The target was Nep1/mra1 from Anaeramoeba flamelloides.

Target sequence: MTTSMKRKRTRNKKNEKGVIVVLENASLETIKIDNRNELLNFDSHKKILAKKGEDISKARPDIVHLSLLALLDSPLNKSGKLRIYIHTQKNILIEVNPTIRLPRTFKRFAGLMVSLLNKRSIYVSESEEVLLRIINNPVTQYFPPKSKVYHCSYKSEKLVDLTDFIPIVQKNPTVYVIGAMPHGSLNIDWADETISVSEYSLSTQATCARLCFAYEKFFGIV

Starting nanobody (both chains numbered sequentially): QVQLQESGGGLVQAGGSLRLSCAASGRTFSLEGMGWFRQAPGKEREFVATINLGSGITYYTDSVKGRFTISRDNAKNTVYLQMNSLKPDDTAVYYCAALEEWLDYSGIPNLYDYWGQGTQVTVSS

The two are predicted to dock like this:
């Protein structure tokens, strides 16, 4: 063992389990257009559904796509310190394998989501390794015992500096709940606390990136 | 901007062989993978085989392993599906497809950017 390994351990000894992120209220559902299933999204479907009197301004799976890219591409995730769940507006719960390489463009991401929603699982080709899986609600059954759950909301009066916050709360397994919608607020009655992580209103993907960076600093990941 | 043209379909007796070809044209430099899907009447389109055009790595659906072989000729921008020991259950329209981003779950049809018109394969008893 070398000196470099000891340096890593001094910063991270107390809590090596990592962190859970739950993307809540995600817009992931299919719509059938001309006998083909498509991922419902505002840009592609607003005109067709407006003629039927439907307002789909909240159909924003692009927010989920961008947020997942921020989470999955993070050094925190690549080092094995992140678990990700997605809970949709239609009450579908998705478990995300941290090793998945997500499509870079929305069109391909939409295709992947349609397949997941139809097949309920996505596997590595010619393998039993699952990359995405629809699992049973509620998400709380998958949290480690004694987990503390923090709902991230700009509206919270409890503004925290994540660099000061994480060393204190990481004594327990920690879960962060982040809304994956363009606007509105969530009532997460199963969260232990609601916190704000910035003086500014951030997009979901920006909040995810900020959280990951703060944990990377805490764990000494570069 | 990429066009795919299948050929080689037809009628064959059970136990026989058939070779499908798919020629790609247009902006083929962007393609990382090509593959074959099939659709029988009343069924959803299903994955058959795919090949990474760079590395040559191949994936097959279980029901065709050992009977079907996908191969490539990059100089001709063409992939082939050699189908041996054909069974009546292999009867379907076979579609060539191509994708620009190879992923380790490239058996999912919704990830393919370009599609051919399909060629009929009929296996008689």
């Amino acid at each position: 063992m070398t000196t470099s390994m000891k340096r890593k351990r001094t910063r991270n000894k107390k809590n090596e389990k990592g962190v859970i992120v739950v993307l809540e209220n995600a817009s992931l559902e299919t719509i059938k257009i001309d006998n083909r299933n498509e991922l419902l999204n505002f840009d592609s479907h607003k005109k067709i559904l407006a003629k039927k009197g439907e307002d789909i301004s909240k159909a924003r799976p692009d927010i989920v796509h961008l947020s997942l890219l921020a989470l999955l591409d993070s050094p925190l995730n690549k080092s094995g310190k992140l678990r990700i769940y997605i809970h949709t507006q239609k009450n579908i719960l998705i478990e995300v394998n941290p090793t998945i390489r997500l499509p870079r463009t929305f069109k391909r991401f939409a295709g992947l989501m349609v397949s997941l929603l139809n097949k309920r699982s996505i596997y590595v080709s010619e393998s039993e390794e699952v990359l995405l899986r629809i699992i049973n609600n509620p998400v709380t059954q998958y949290f480690p015992p004694k987990s503390k759950v923090y709902h991230c909301s700009y509206k919270s009066e409890k503004l925290v500096d994540l660099t000061d916050f994480i060393p204190i709360v990481q004594k327990n397994p920690t879960v962060y709940v982040i809304g994956a919608m363009p606007h509105g607020s969530l009532n997460i009655d199963w969260a232990d606390e609601t916190i704000s992580v910035s003086e500014y209103s951030l997009s979901t993907q920006a909040t995810c990136a900020r959280l990951c960076f703060a944990y990377e600093k805490f764990f000494g990941i570069v | 901007q990429v066009q795919l043209q299948e050929s080689g379909g037809g009628l064959v007796q059970a136990g026989g062989s058939l070779r499908l070809s798919c020629a790609a044209s247009g902006r083929t430099f962007s393609l990382e993978g090509m593959g074959w899907f099939r659709q029988a009447p009343g069924k959803e389109r299903e994955f058959v085989a795919t090949i990474n055009l760079g590395s040559g790595i191949t994936y097959y659906t279980d029901s065709v392993k050992g009977r079907f072989t996908i191969s490539r000729d990059n100089a001709k921008n063409t992939v082939y599906l050699q189908m041996n020991s054909l069974k009546p259950d292999d009867t379907a329209v076979y579609y060539c497809a191509a994708l620009e981003e190879w992923l380790d779950y490239s058996g999912i049809p919704n990830l393919y950017d370009y599609w051919g018109q399909g060629t009929q394969v009929t296996v008689s008893s």

Everything said here about structures and binding was computed, not measured.

## Variant 1

Tyr59Ala + Leu103Phe + Pro109Leu outperformed the starting nanobody in silico and became the parent sequence. In CDR3, Phe103 offered a broader surface to the same target residues as leucine, Arg101 and Pro103. In CDR2, Ala59 kept only target Glu126 of tyrosine's partners, while neither residue at 109 engaged the target consistently. Binder Glu101 also gained a salt bridge to target Arg101. No substitution could be credited individually.

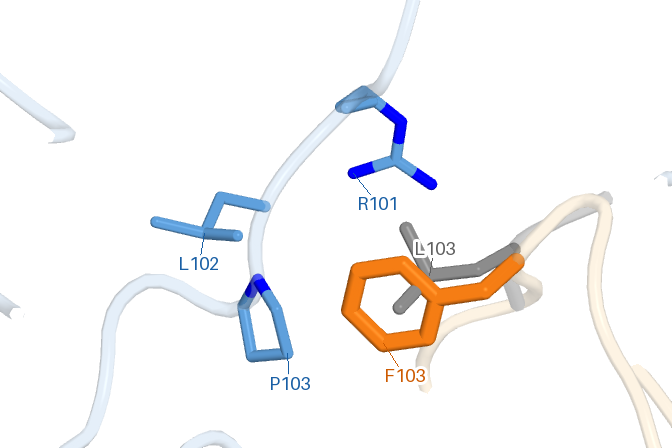
Leu103Phe beside target Arg101 and Pro103, with the old side chain gray, the new one orange and the target blue. These views use one predicted model apiece and draw its polar contacts as dashes; the text follows the consensus of the predictions, so the two can differ.

## Variant 2

Tyr105Leu made predicted binding much weaker, leaving no reliable binding mode. This CDR3 tyrosine had nestled among target Ile100, Pro103, Leu112, Ile122 and Leu131 while hydrogen-bonding to the backbone of target Arg101. Leucine probably lacked both the reach to fill that hydrophobic pocket and a polar tip to anchor it.

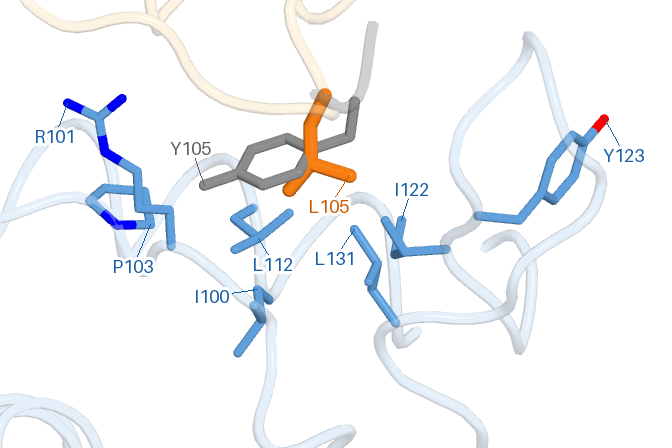
Tyr105Leu among target Ile100, Arg101, Leu112, Ile122 and Leu131.

## Variant 3

With Glu32Asp + Leu111Phe the modelled interaction got stronger, and both were carried forward. CDR3 Leu111 had rested against target Arg108, and phenylalanine reached target Pro103 as well. Aromatic rings suit both arginine and proline. Position 32 in CDR1 stayed clear of the target, making Phe111 the likelier cause, though it was not isolated.

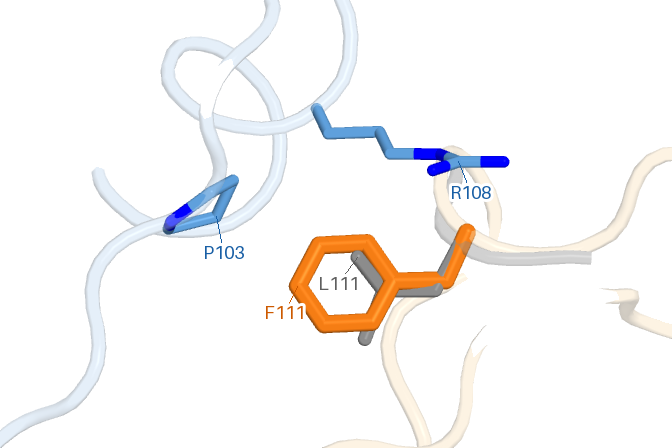
Leu111Phe near target Pro103 and Arg108.

## Variant 4

Phe103Gln + Leu109Val underperformed the parent sequence in silico. Gln103 only grazed target Arg101 and lost target Pro103, while Val109 gave up a faint contact with target Arg36. The salt bridge between framework Lys65 and target Glu126 also disappeared. Losing the ring's nonpolar surface was a plausible cause.

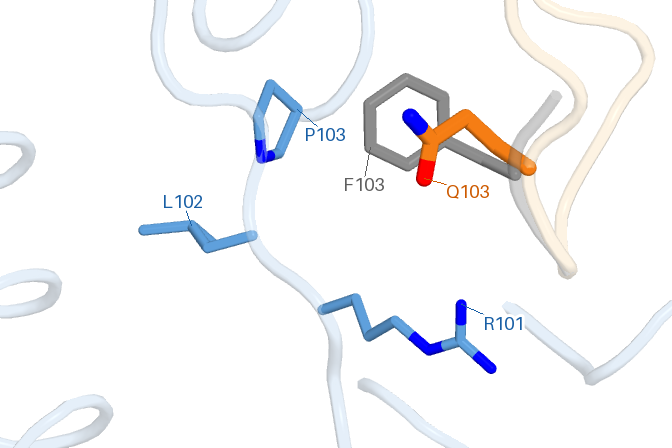
Phe103Gln near target Arg101 and Pro103.

## Variant 5

The predicted effect of Tyr105His + Ile108Trp + Phe111Leu was strongly negative, and no dependable complex emerged. Binder Ile108 had fitted against Gly111, Leu112 and Ser115 on a target helix, where tryptophan may have been too bulky. Histidine was smaller and more polar than the pocket tyrosine, and Leu111 removed the ring beside target Pro103. Any of these could have contributed.

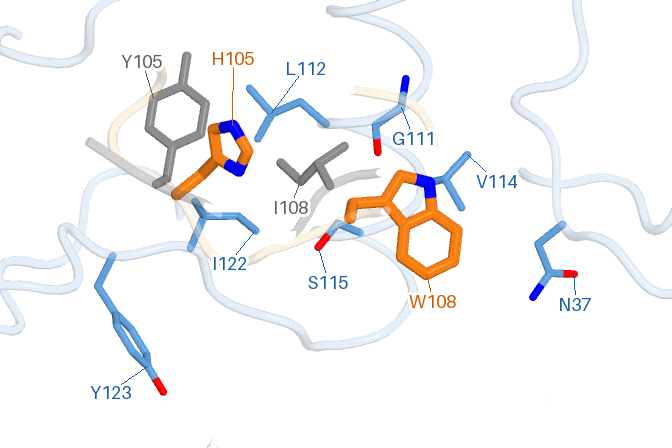
Tyr105His + Ile108Trp with target Gly111, Leu112, Ser115 and Ile122.

## Variant 6

Thr58Ile + Ser106Thr left predicted binding essentially unchanged and was not retained. CDR2 position 58 merely brushed target Glu126 either way. In CDR3, Thr106 lost the hydrogen bonds serine had made to target Ser125, suggesting they contributed little.

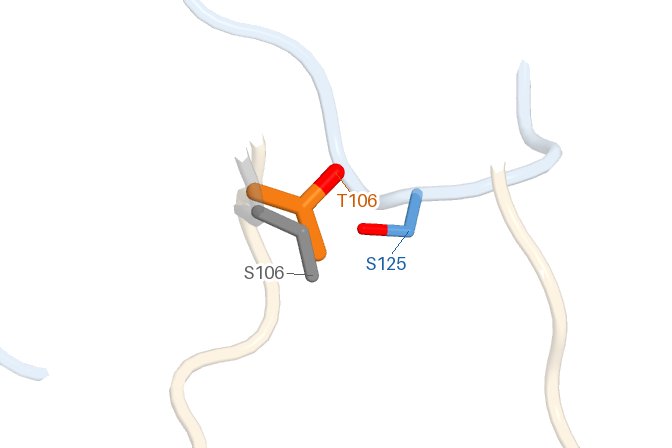
Ser106Thr beside target Ser125.

## Variant 7

Predicted binding was weaker with Phe103Leu. Leucine still met target Arg101 and Pro103, and binder Asp104 gained a salt bridge to that arginine, but framework Tyr60 and Lys65 lost their bonds to target Glu126. This lone reversion supported phenylalanine's value, perhaps because a flat ring covered the site better.

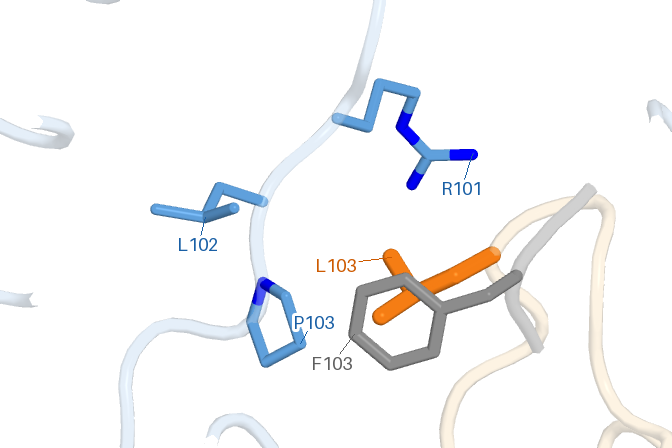
Phe103Leu beside target Arg101 and Pro103.

## Variant 8

Ser106Pro had a positive predicted effect and entered the parent sequence. Proline replaced the hydrogen bonds to target Ser125 with simple packing, and binder Ala59 loosened its contact with target Glu126. The contacts alone did not explain the gain. Proline may have stiffened CDR3 next to Tyr105 in a shape suited to the target.

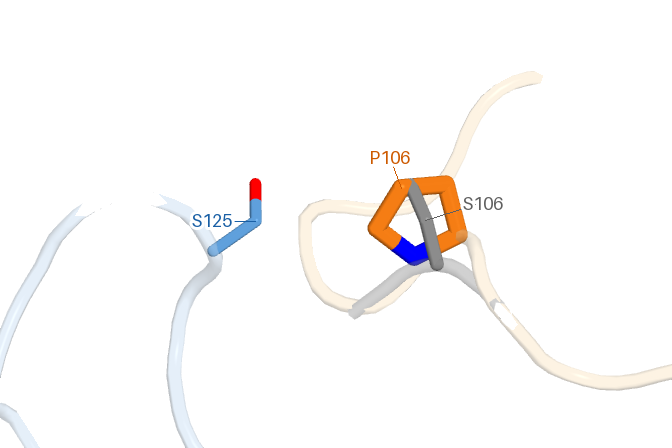
Ser106Pro beside target Ser125.

## Variant 9

Tyr105Phe + Ile108Met greatly underperformed in silico, with no trustworthy placement on the target. Phenylalanine kept the ring but lacked the hydroxyl that had bonded to the backbone of target Arg101. Methionine put a longer, floppier chain where isoleucine had met the target helix. Their effects could not be separated.

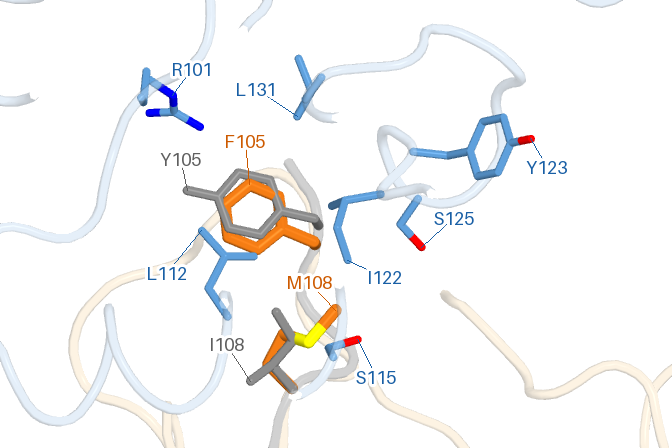
Tyr105Phe + Ile108Met with target Arg101, Leu112, Ser115, Ile122 and Leu131.

## Variant 10

The modelled interaction got much weaker with Ile57Val + Ala59Gly + Asp104Leu. CDR3 Leu104 preserved the backbone pairing with target Ser125, but lost another hydrogen bond to it and the contact with target Val124. The CDR2 positions remained peripheral. Position 104 was therefore the main suspect, although glycine could also have loosened the nanobody.

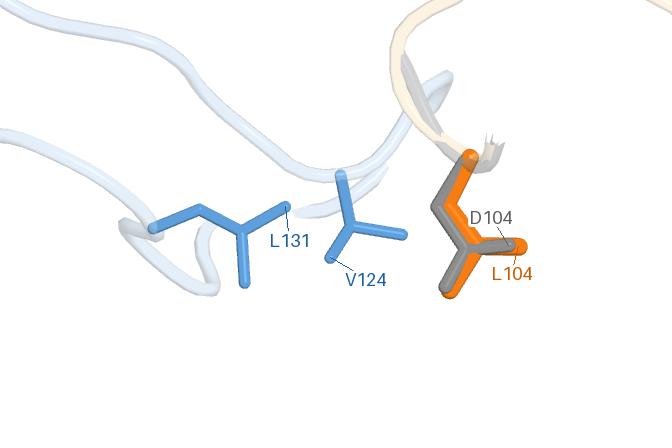
Asp104Leu near target Val124 and Leu131.

## Variant 11

Asn110Asp performed about the same in silico and was set aside. This CDR3 asparagine had hydrogen-bonded to target Arg36 and the backbone of target Lys107. Aspartate formed a salt bridge with Arg36 and stayed against target Gly111, but could not donate the bond to Lys107. Gain and loss apparently cancelled.

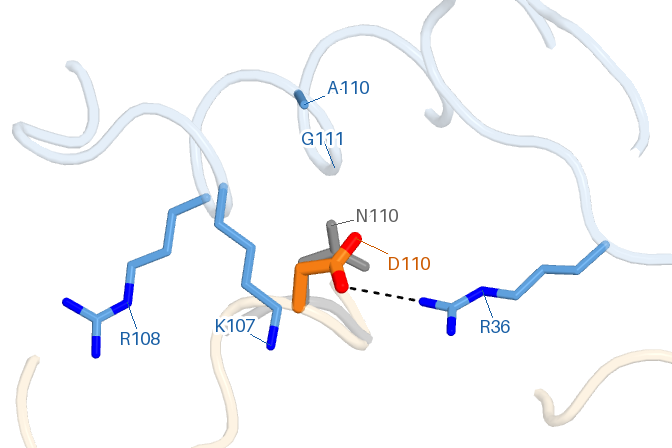
Asn110Asp with target Arg36, Lys107 and Gly111.

## Variant 12

The predicted effect of Thr58Arg was neutral, so threonine stayed. Despite its complementary charge, arginine only skimmed target Glu126, as threonine had, and formed no salt bridge.

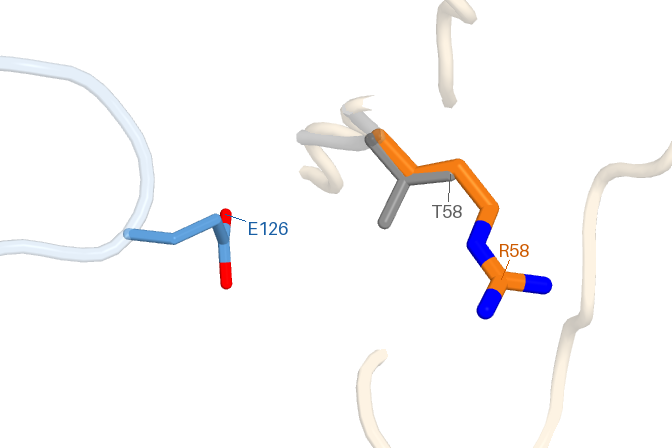
Thr58Arg near target Glu126.

## Variant 13

Leu109Phe made no appreciable difference to predicted binding and was not adopted. The ring lay against target Arg36, which leucine had only grazed, and framework Glu44 gained a salt bridge to that arginine. These contacts may have been too exposed to solvent to add much.

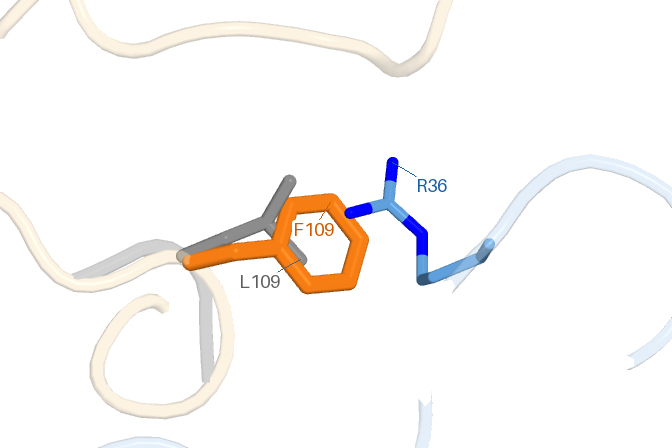
Leu109Phe beside target Arg36.

## Variant 14

Predicted binding was far weaker for Phe103Leu + Asp104Glu + Asn110Tyr. Tyr110 touched target Gly111 but lost the hydrogen bonds to target Arg36 and Lys107. Glu104 kept its backbone pairing with target Ser125 but dropped the additional bond, and binder Trp102 lost its backbone bond to target Arg101. Leu103 had already been unfavorable alone, and these polar losses probably compounded it.

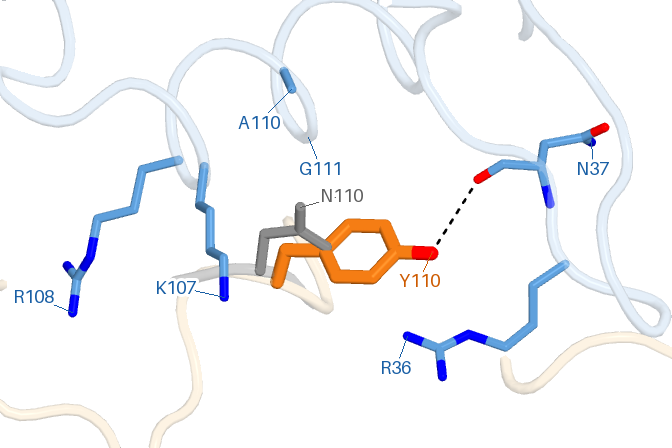
Asn110Tyr with target Arg36, Lys107 and Gly111.

## Variant 15

Phe111Tyr had a large negative predicted effect. The ring still lay against target Pro103 and Arg108, so the contacts offered no explanation. The added hydroxyl may have been crowded or buried without a partner.

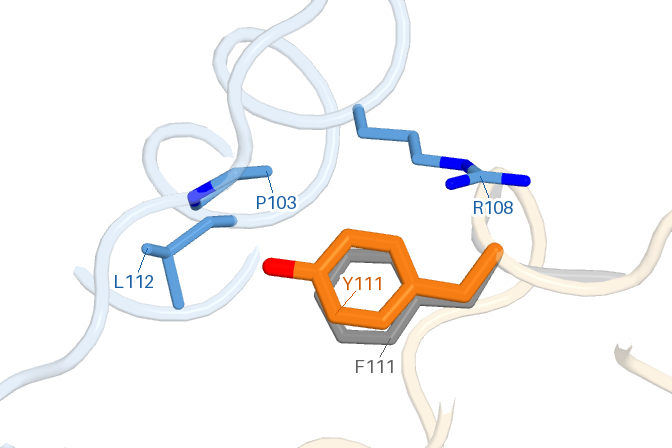
Phe111Tyr with target Pro103, Arg108 and Leu112.

## Variant 16

Glu101Tyr weakened the modelled interaction. The CDR3 glutamate had formed salt bridges with target Arg101 and Arg108, whereas tyrosine made no lasting contact. A new contact between binder Ile57 and target Glu126 apparently did not make up for the lost charge pairing.

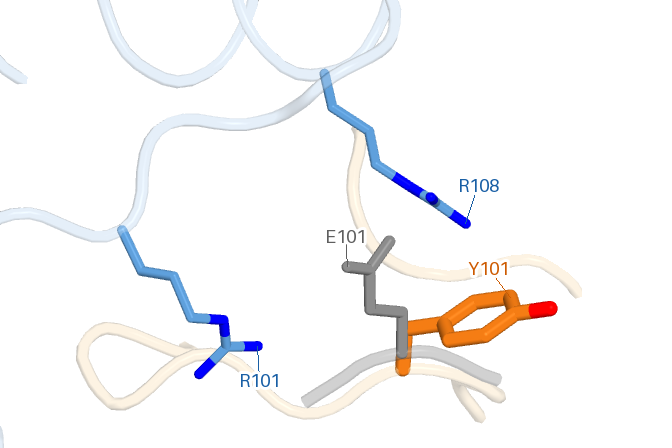
Glu101Tyr near target Arg101 and Arg108.

## Variant 17

Phe111Arg underperformed the parent sequence by a wide margin in silico, and its position on the target became uncertain. It removed the ring between target Pro103 and Arg108 and probably brought two repelling positive charges together.

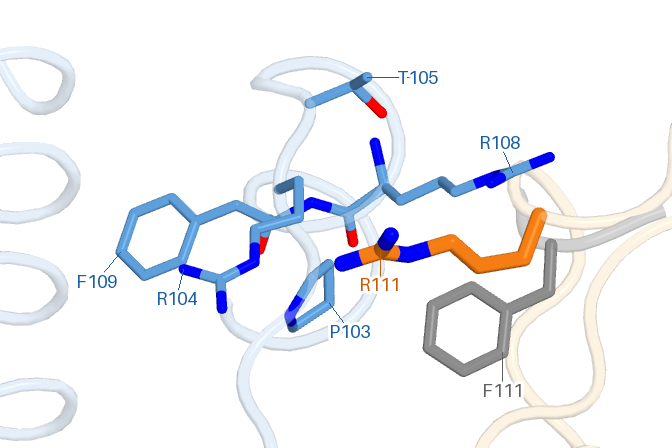
Phe111Arg laid onto the parent's pose, with target Pro103, Arg104 and Arg108.

## Final design

Variant 8 was the best overall, carrying Glu32Asp + Tyr59Ala + Leu103Phe + Ser106Pro + Pro109Leu + Leu111Phe. Its predicted binding was far stronger than the starting nanobody's, with a confidently modelled interface.

Final sequence: QVQLQESGGGLVQAGGSLRLSCAASGRTFSLDGMGWFRQAPGKEREFVATINLGSGITAYTDSVKGRFTISRDNAKNTVYLQMNSLKPDDTAVYYCAALEEWFDYPGILNFYDYWGQGTQVTVSS

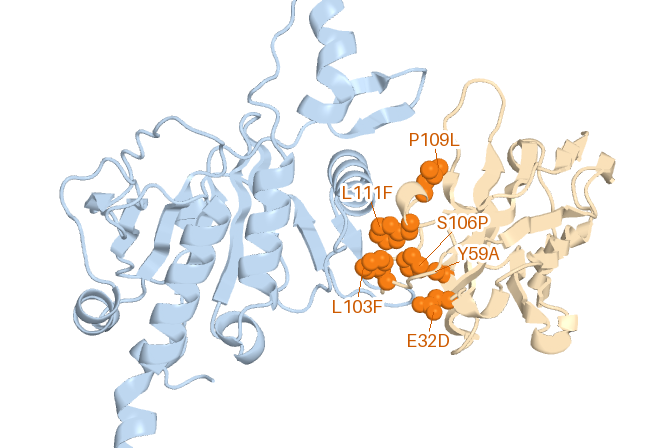
The final complex, with the target pale blue, the binder pale orange and substituted side chains as orange spheres.

The predictions favored an interface carried by CDR3. Binder Tyr105 filled the target's hydrophobic pocket and bonded to the backbone of target Arg101, while binder Ile108 fitted the target helix at Gly111, Leu112 and Ser115. Every variant altering either did far worse, although Ile108 was never changed alone.

Around that core, the models preferred phenylalanine at binder positions 103 and 111, both against target Pro103, and proline at 106. They favored an acid at binder 101, which joined binder Asp113 in pairing with target Arg108. Short polar residues appeared to suit the remaining positions: binder Asp104 beside target Ser125, and asparagine or aspartate at 110 facing target Arg36.

The predictions argued against leucine at binder 103 or 105, tyrosine or arginine at 111, and removing the charge at 101. Larger side chains at the peripheral binder positions 58 and 109 brought no computed benefit.